# Substitutions in an antibody Fv against a toxin-antitoxin system toxin component

The target was the toxin component of a toxin-antitoxin system from the Bacteroidota/Chlorobiota group.

Target sequence: MRKTVVLDACVLYSASLRDFLLHLAQQKLYKPRWSDRINDEWIHNVLKNRPDLSEHSFHRLRVLMDEAFPNANVKDYDHFMGGLSLPDQGDNHVLAAAIKAKADFIVTFNIKDFPSKELITHALKSIHPDEFLTSLIKESPVKATQAFLNQVEHLNNPSIPATKLLDTFRKNNIQNSANLLENLL

Starting Fv, numbered sequentially along each chain (H: marks heavy-chain residues, L: light-chain residues, and target residues have no prefix): VH: EVQLVESGGGLVQPGGSLRLSCAASGFTFSRYLMHWVRQAPGKGLEWVASINVDDGSTSYADSVKGRFTISADTSKNTAYLQMNSLRAEDTAVYYCARSEGDEVTPISLSDLEYWGQGTLVTVSS VL: DIQMTQSPSSLSASVGDRVTITCRASQSGWPNVLAWYQQKPGKAPKLLIYSNSILQSGVPSRFSGSRSGTDFTLTISSLQPEDFATYYCQQNGRRGRITFGQGTKVELK

Modelled complex:
Amino acid sequence: MRKTVVLDACVLYSASLRDFLLHLAQQKLYKPRWSDRINDEWIHNVLKNRPDLSEHSFHRLRVLMDEAFPNANVKDYDHFMGGLSLPDQGDNHVLAAAIKAKADFIVTFNIKDFPSKELITHALKSIHPDEFLTSLIKESPVKATQAFLNQVEHLNNPSIPATKLLDTFRKNNIQNSANLLENLL
Amino acid sequence: EVQLVESGGGLVQPGGSLRLSCAASGFTFSRYLMHWVRQAPGKGLEWVASINVDDGSTSYADSVKGRFTISADTSKNTAYLQMNSLRAEDTAVYYCARSEGDEVTPISLSDLEYWGQGTLVTVSS
Amino acid sequence: DIQMTQSPSSLSASVGDRVTITCRASQSGWPNVLAWYQQKPGKAPKLLIYSNSILQSGVPSRFSGSRSGTDFTLTISSLQPEDFATYYCQQNGRRGRITFGQGTKVELK
């Protein structure tokens, strides 16, 4: 049974990790969820660090993501906010979206910001992206390998080899997933 | 103002060679992809070749692979199409076009925003 | 290679008509991205819609694009005299390849 997961802003921030997660979702390995507030957050942070990038390009990307995954954008979760007390109140909207979506996991690098005590009352867990990805790859190695190869084939630079994309994954703190994929190639 | 101006078209015999140029202005040339798209008389659009101006990577339609070479000269803001071993079926108006470079996502988004007026290549004996 | 199958190849319509043109991609994948172009005789093509549904700047709102699976649709809600032209869809393929549909000529009835 496919897991439903909310992708936290820090996970969507990295272009290569975001794209791999979308290729895995296209292969039906899991059900992605996000929200307009999650997308606003990571896009704001990217533009803050790279003010030379176009806001229009991110609008285009959001449209493509929502069209490819029409059930992924979670709405109408504000009424869950009042009962939530995460360490950072700015993360409460992520948990609220996960409750609304009846998600199994929140995928985040910031595990400590989503303590298990707070999540377990909603039948939720937080999970590190590398742990989530390795679980998908081990469970469905043929489909996961195909998702990775599809990502390589759709890069805007067709001469980039798969090994360079794997090195990018290692730089983005999903090194165990990269190593597992390399062994399956 | 973005402008693309093709030149170098003309009449050439089968087996001959021709080089097309696409002079670009009004934008930072190295940030974009450049494309050649051709249209035979009375026919539809056919993509020919693309180049990522930043890193020099290229792609070609099967019908021209091995015969045509796309290149770019950033010092002249000009893309080129070197056409060798020309055939009658290469007769077409050749357009150059620009698409946005992909700095936001690694996915190529080749929406051909700007086009030149085209240059006619006639391959005839 | 990837093919874009456009239908119809031509149509006749009157000013004010609703016009629908369909492209079917032979393959599906992420991203599933398509653009639409308008071309008038003797002119270069003009981008109308990109990323399936986003109108290019300066394109009238009577143009719209949509997607259902591998089927992509261009709709002109109320045809105007300046809309008689040939329309092409375009999809990105693997390895930086580009594929155009064969075109749909929209003619005055």

All structures and effects on binding described here were computed, and none has been tested experimentally.

## H:D111→N, L:G29→L and L:W30→F

In CDR-H3, H:D111 formed a salt bridge with R60. In CDR-L1, L:G29 only grazed Q26, while L:W30 hydrogen-bonded to D19 and lay against L22, H23, Q26, L64, M65, A68 and F69.

With all three replaced, predicted affinity fell sharply. The mutant could not be placed reliably on the target. Removing a charge, shrinking a well-packed ring or stiffening the loop at a glycine could each have been responsible.

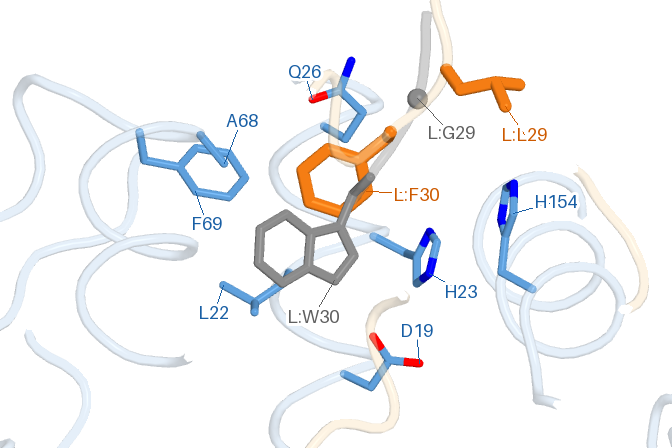
L:W30→F and L:G29→L near D19, L22, H23 and Q26, with old side chains in gray, new ones in orange and target residues in blue. Here and below, any dashes link polar atoms that lie close in one sampled model; the discussion ignores those that don't recur across predictions.

## H:L109→F

H:L109, in CDR-H3, rested against R60 and L64. Exchanging it for phenylalanine left predicted affinity about the same.

The ring touched the same residues, suggesting that this spot accepted a larger hydrophobic group without rewarding it. The starting design remained the running best.

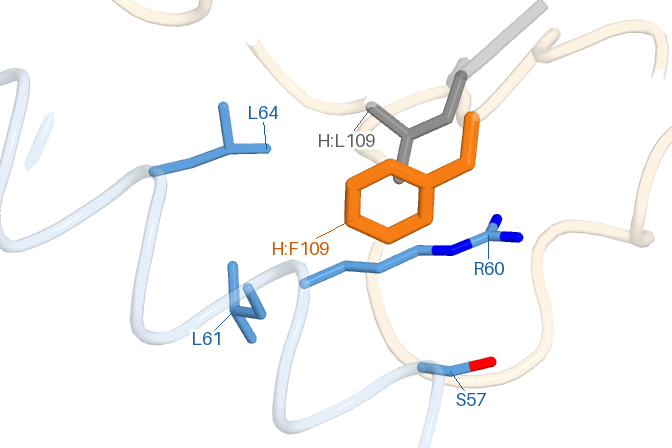
H:L109→F beside S57, R60, L61 and L64.

## L:Y50→K and L:R94→P

The framework residue L:Y50 hydrogen-bonded to H56 and packed against both H56 and R60. In CDR-L3, L:R94 hydrogen-bonded to N150 and leaned on E153 and H154.

This mutant was predicted to bind better and became the running best. L:P94 kept the packing on E153 and H154, while L:K50 put a positive charge near the similarly charged R60. Elsewhere, H:D102 gained a salt bridge to R60 as H:E100 lost one. The contacts offered no clear explanation. Proline may have steadied its loop, but neither substitution was tested alone.

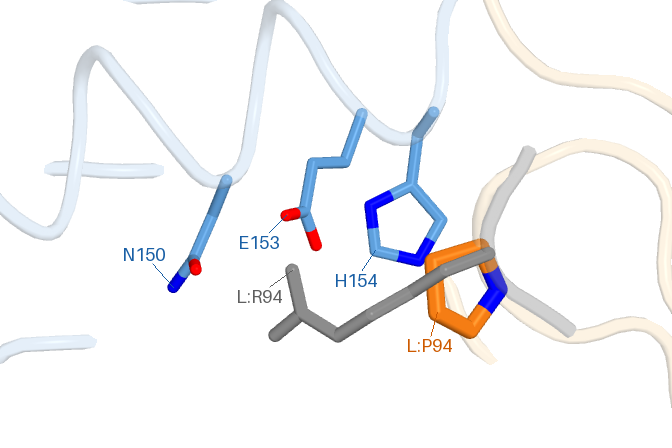
L:R94→P beside N150, E153 and H154.

## H:D55→M and L:W30→H

H:D55, in CDR-H2, touched P158. L:W30 still bonded to D19 and covered the largely hydrophobic patch around L22, L64, M65 and F69.

The modelled interaction got much weaker, and no dependable binding orientation emerged. Histidine is smaller and more polar than tryptophan, so it probably suited that patch poorly, although the methionine may have shared the blame. Both substitutions were dropped.

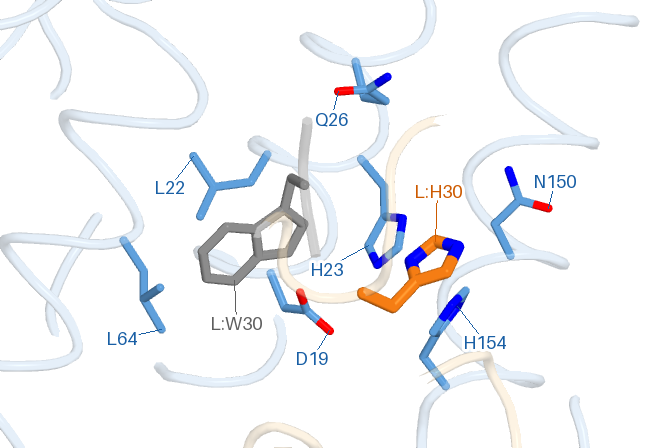
L:W30→H, overlaid on the running best's pose, near D19, L22, H23, Q26 and L64.

## H:S108→F

The small CDR-H3 residue H:S108 sat against N156 and hydrogen-bonded to it. With phenylalanine there, predicted affinity rose, and the mutant took over as the running best.

H:F108 packed on N156, and its backbone formed hydrogen bonds to N156 and to the backbone of H154. H:E100 also regained its salt bridge with R60. Since these new hydrogen bonds came from the main chain, the ring may have helped by settling the loop against the target.

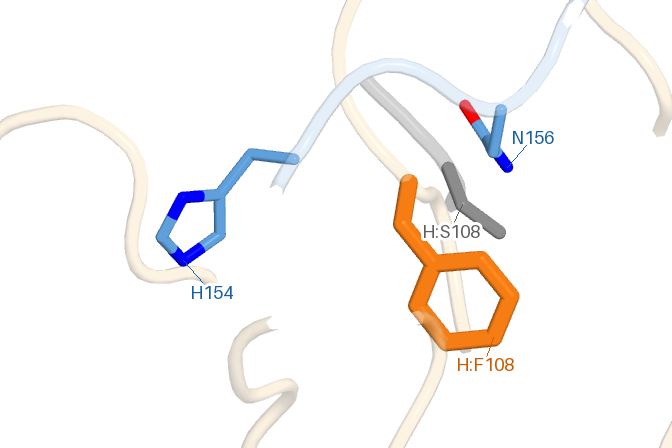
H:S108→F next to H154 and N156.

## H:D54→K, H:P106→T and L:I54→L

H:D54, in CDR-H2, had no lasting contact with the target. H:P106, in CDR-H3, packed against D19, and L:I54, in CDR-L2, against R60 and V63.

Together, the substitutions were expected to reduce affinity greatly and were set aside. H:T106 hydrogen-bonded to D19 through side chain and backbone, and touched L155. H:K54 found no partner, and L:L54 kept only V63. Meanwhile, L:W30 lost its bond to D19, and H:N52 its bond to the N156 backbone. The damage could not be assigned to any one substitution.

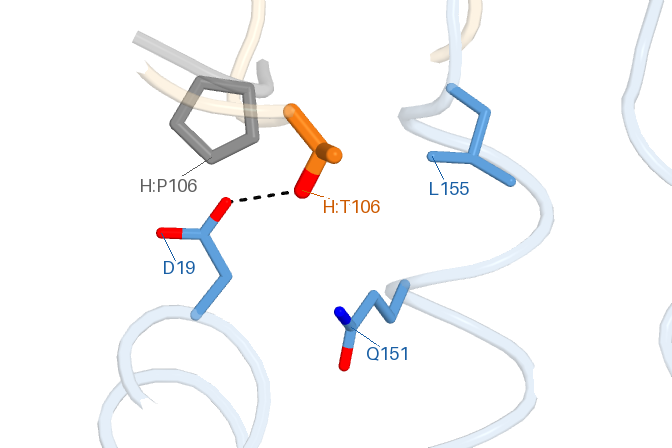
H:P106→T among D19, Q151 and L155.

## H:P106→T

Here the proline resting on D19 was replaced alone. The mutant was predicted to bind far worse, so the running best stood.

Threonine again bonded to D19 and touched L155, but the Fv shifted on the target. H:R31 gained a salt bridge to D52, while the H:D102 bridge to R60 and the H:F108 backbone bond to H154 disappeared. Unlike proline, threonine offers a backbone NH and a hydroxyl to an aspartate. In this background, those bonds apparently did not pay for the rearrangement.

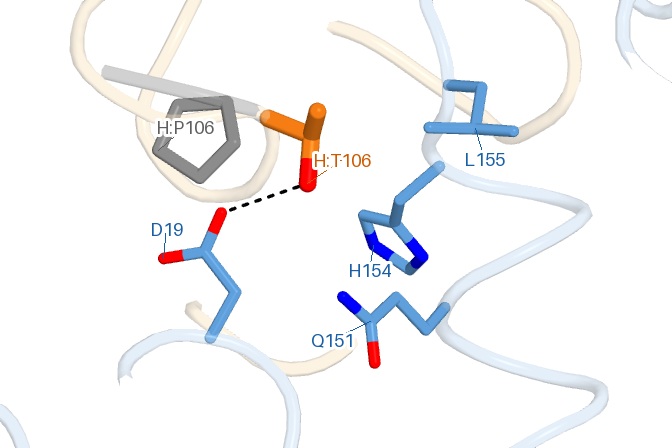
H:P106→T with D19, Q151, H154 and L155.

## H:D102→S and H:F108→L

In CDR-H3, H:D102 hydrogen-bonded to S57 and paired with R60, while H:F108 held H154 and N156.

Predicted affinity fell, and the pair was not kept. Neither replacement stayed in contact with the target. Serine lacks the charge to pair with arginine, and leucine may have supported the loop less well than the ring did, so either could have contributed.

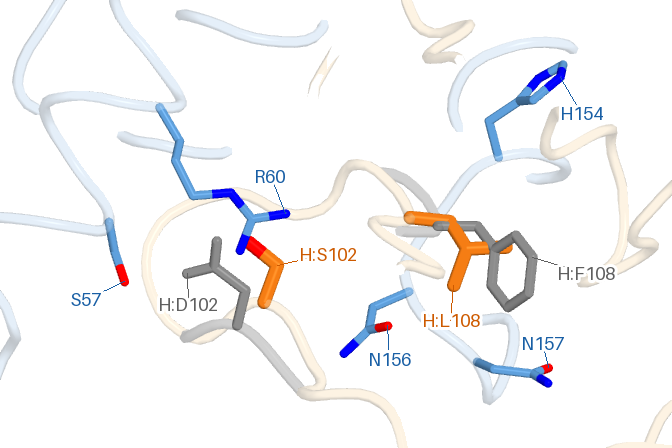
H:F108→L and H:D102→S near S57, R60, H154, N156 and N157.

## L:W30→F and L:P31→Y

L:W30 lay on its hydrophobic patch and bonded to D19, and its neighbor L:P31 touched H23 and H154. Changing both made the modelled interaction far weaker, leaving the running best in place.

L:F30 kept most of the packing but lost H23 and, lacking the indole NH, the bond to D19. L:Y31 hydrogen-bonded to both of those residues, yet H:F108 lost its backbone bond to H154. The smaller ring or the loss of a loop-shaping proline may have outweighed the tyrosine's new bonds.

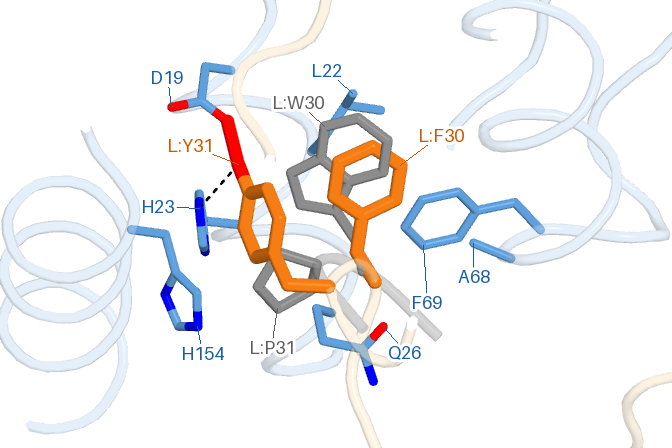
L:W30→F and L:P31→Y near D19, L22, H23, F69 and H154.

## H:P106→L, L:S28→W and L:S53→V

H:P106 packed on D19, the backbone of L:S28 in CDR-L1 bonded to Q26, and L:S53 in CDR-L2 bonded to E67.

This mutant was predicted to bind about as well as the running best and did not replace it. H:L106 touched L155, L:W28 spread over L64, E67 and A68, and L:V53 merely brushed V63 and E67. Added packing may have offset the lost polar contacts, which included the H:D102 bridge to R60.

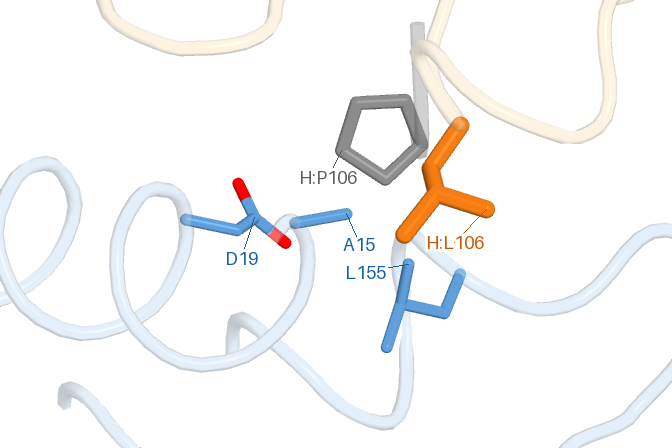
H:P106→L beside A15, D19 and L155.

## H:P106→T, L:K50→Y and L:N52→I

H:P106 still sat against D19. L:K50 hydrogen-bonded to H56 but lay near the positive R60, and L:N52, in CDR-L2, bonded to E67.

The combination was expected to enhance affinity and became the running best. The Fv shifted, with H:T106 bonding to D19 and packing on H154 and L155, and H:R31 pairing with D52. The restored L:Y50 packed on R60 and L64, while L:I52 made no persistent contact.

Threonine alone had been strongly unfavorable in the predictions, so its effect evidently depended on the light chain. Tyrosine may have suited the shifted pose by replacing repulsion from R60 with packing, though its role was not separated from the isoleucine's.

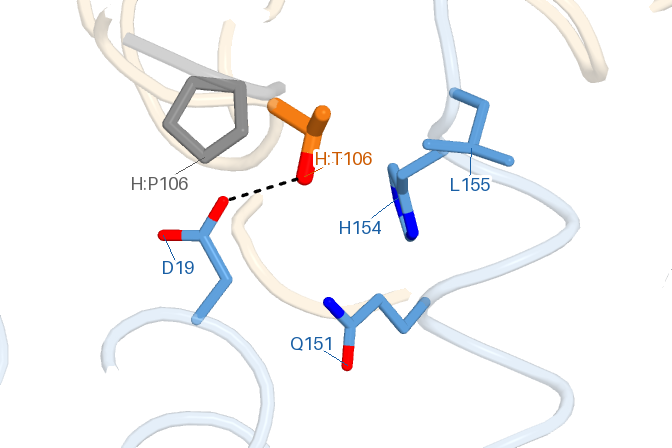
H:P106→T alongside D19, Q151, H154 and L155.

## L:I54→L

L:I54 now lay against L64 and E67. Swapping it for its isomer produced no real change in predicted affinity.

Leucine kept those contacts and added V63, suggesting that the exact branching mattered little here. The running best retained isoleucine.

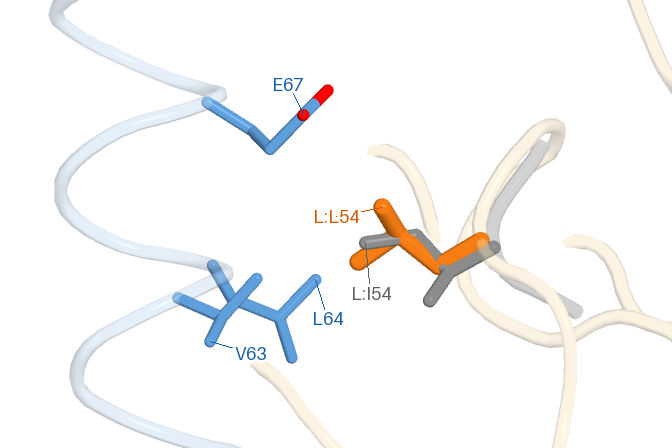
L:I54→L against V63, L64 and E67.

## H:D111→E

H:D111 still formed its salt bridge with R60. When it was lengthened to glutamate, predicted affinity dropped steeply, and the mutant was discarded.

The bridge survived, but nearby packing was lost between H:L109 and L61, H:E113 and H56, and L:Y50 and L64. The extra methylene probably nudged the neighbors out of place, so charge alone seemed insufficient.

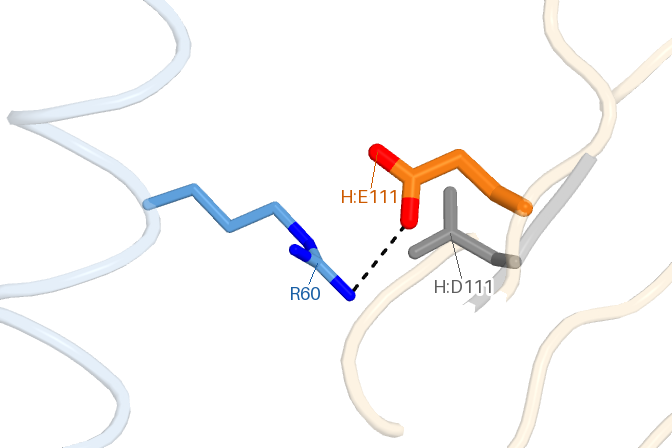
H:D111→E facing R60.

## H:L33→W, H:T105→I and L:V33→G

H:L33, in CDR-H1, touched N156. H:T105, in CDR-H3, hydrogen-bonded to D19 and packed on L61. L:V33, in CDR-L1, had no regular target contact.

The mutant was predicted to bind much worse and was not carried forward. H:W33 reached N156 and N157, and L:G33 stayed clear of the target. H:I105, with no hydroxyl, only skimmed A15, R18 and D19, and both H:T106 and H:I107 lost their hold on D19. Disruption around that aspartate was a plausible cause, though the other substitutions could have contributed.

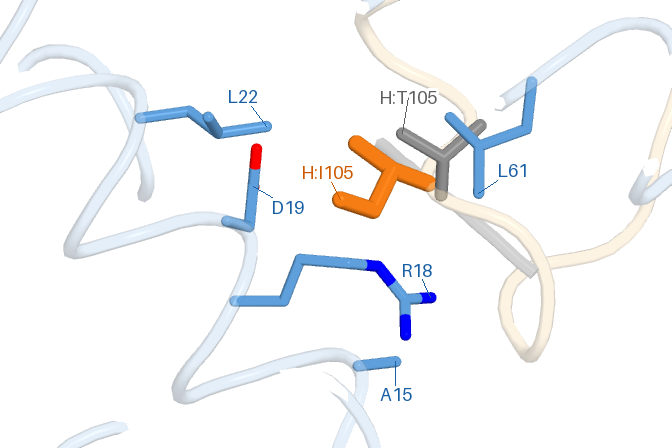
H:T105→I near A15, R18, D19, L22 and L61.

## The final design

The best design overall came from the H:P106→T, L:K50→Y and L:N52→I mutant. It differed from the start by H:P106→T, H:S108→F, L:N52→I and L:R94→P, and was predicted to bind far better, with a confidently modelled interface.

Final sequence: VH: EVQLVESGGGLVQPGGSLRLSCAASGFTFSRYLMHWVRQAPGKGLEWVASINVDDGSTSYADSVKGRFTISADTSKNTAYLQMNSLRAEDTAVYYCARSEGDEVTTIFLSDLEYWGQGTLVTVSS VL: DIQMTQSPSSLSASVGDRVTITCRASQSGWPNVLAWYQQKPGKAPKLLIYSISILQSGVPSRFSGSRSGTDFTLTISSLQPEDFATYYCQQNGPRGRITFGQGTKVELK

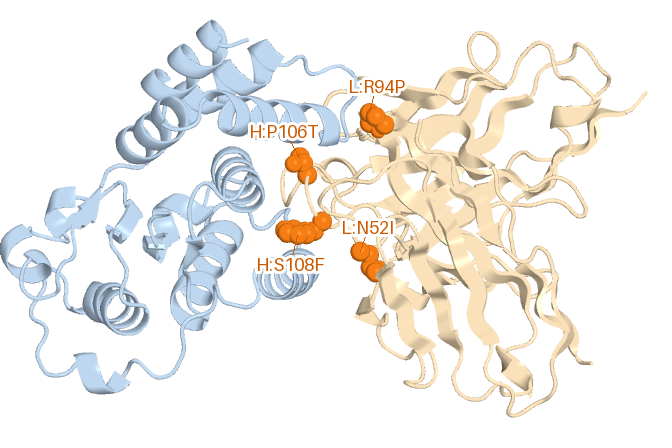
The whole final complex, with the target in pale blue, the Fv in pale orange and side chains that differ from the start as orange spheres.

## What this target wants from a binder

The predictions favored large aromatic side chains on the hydrophobic surface around L22. In the final model, H:F108 packed on L22, L61, L64, M65 and A68, while L:W30 covered L22, H23, Q26 and F69. The hydrophobic positions H:109 and L:54 were more forgiving.

R60 was best served by acidic partners, H:E100, H:E113 and especially the short H:D111, with L:Y50 packed alongside. D19 took hydrogen bonds from H:T105 and H:T106, although the latter was favored only together with L:Y50 and L:I52. H:D55, H:D102 and L:R95 supplied polar contacts to the stretch from V152 to I160.

The predictions argued against lengthening H:D111 or introducing H:T106 alone. Shrinking L:W30 or H:F108 and removing the H:T105 hydroxyl also looked risky, though these were tried only in combinations. A new hydrogen bond was a poor guide to predicted affinity unless the surrounding contacts were weighed too.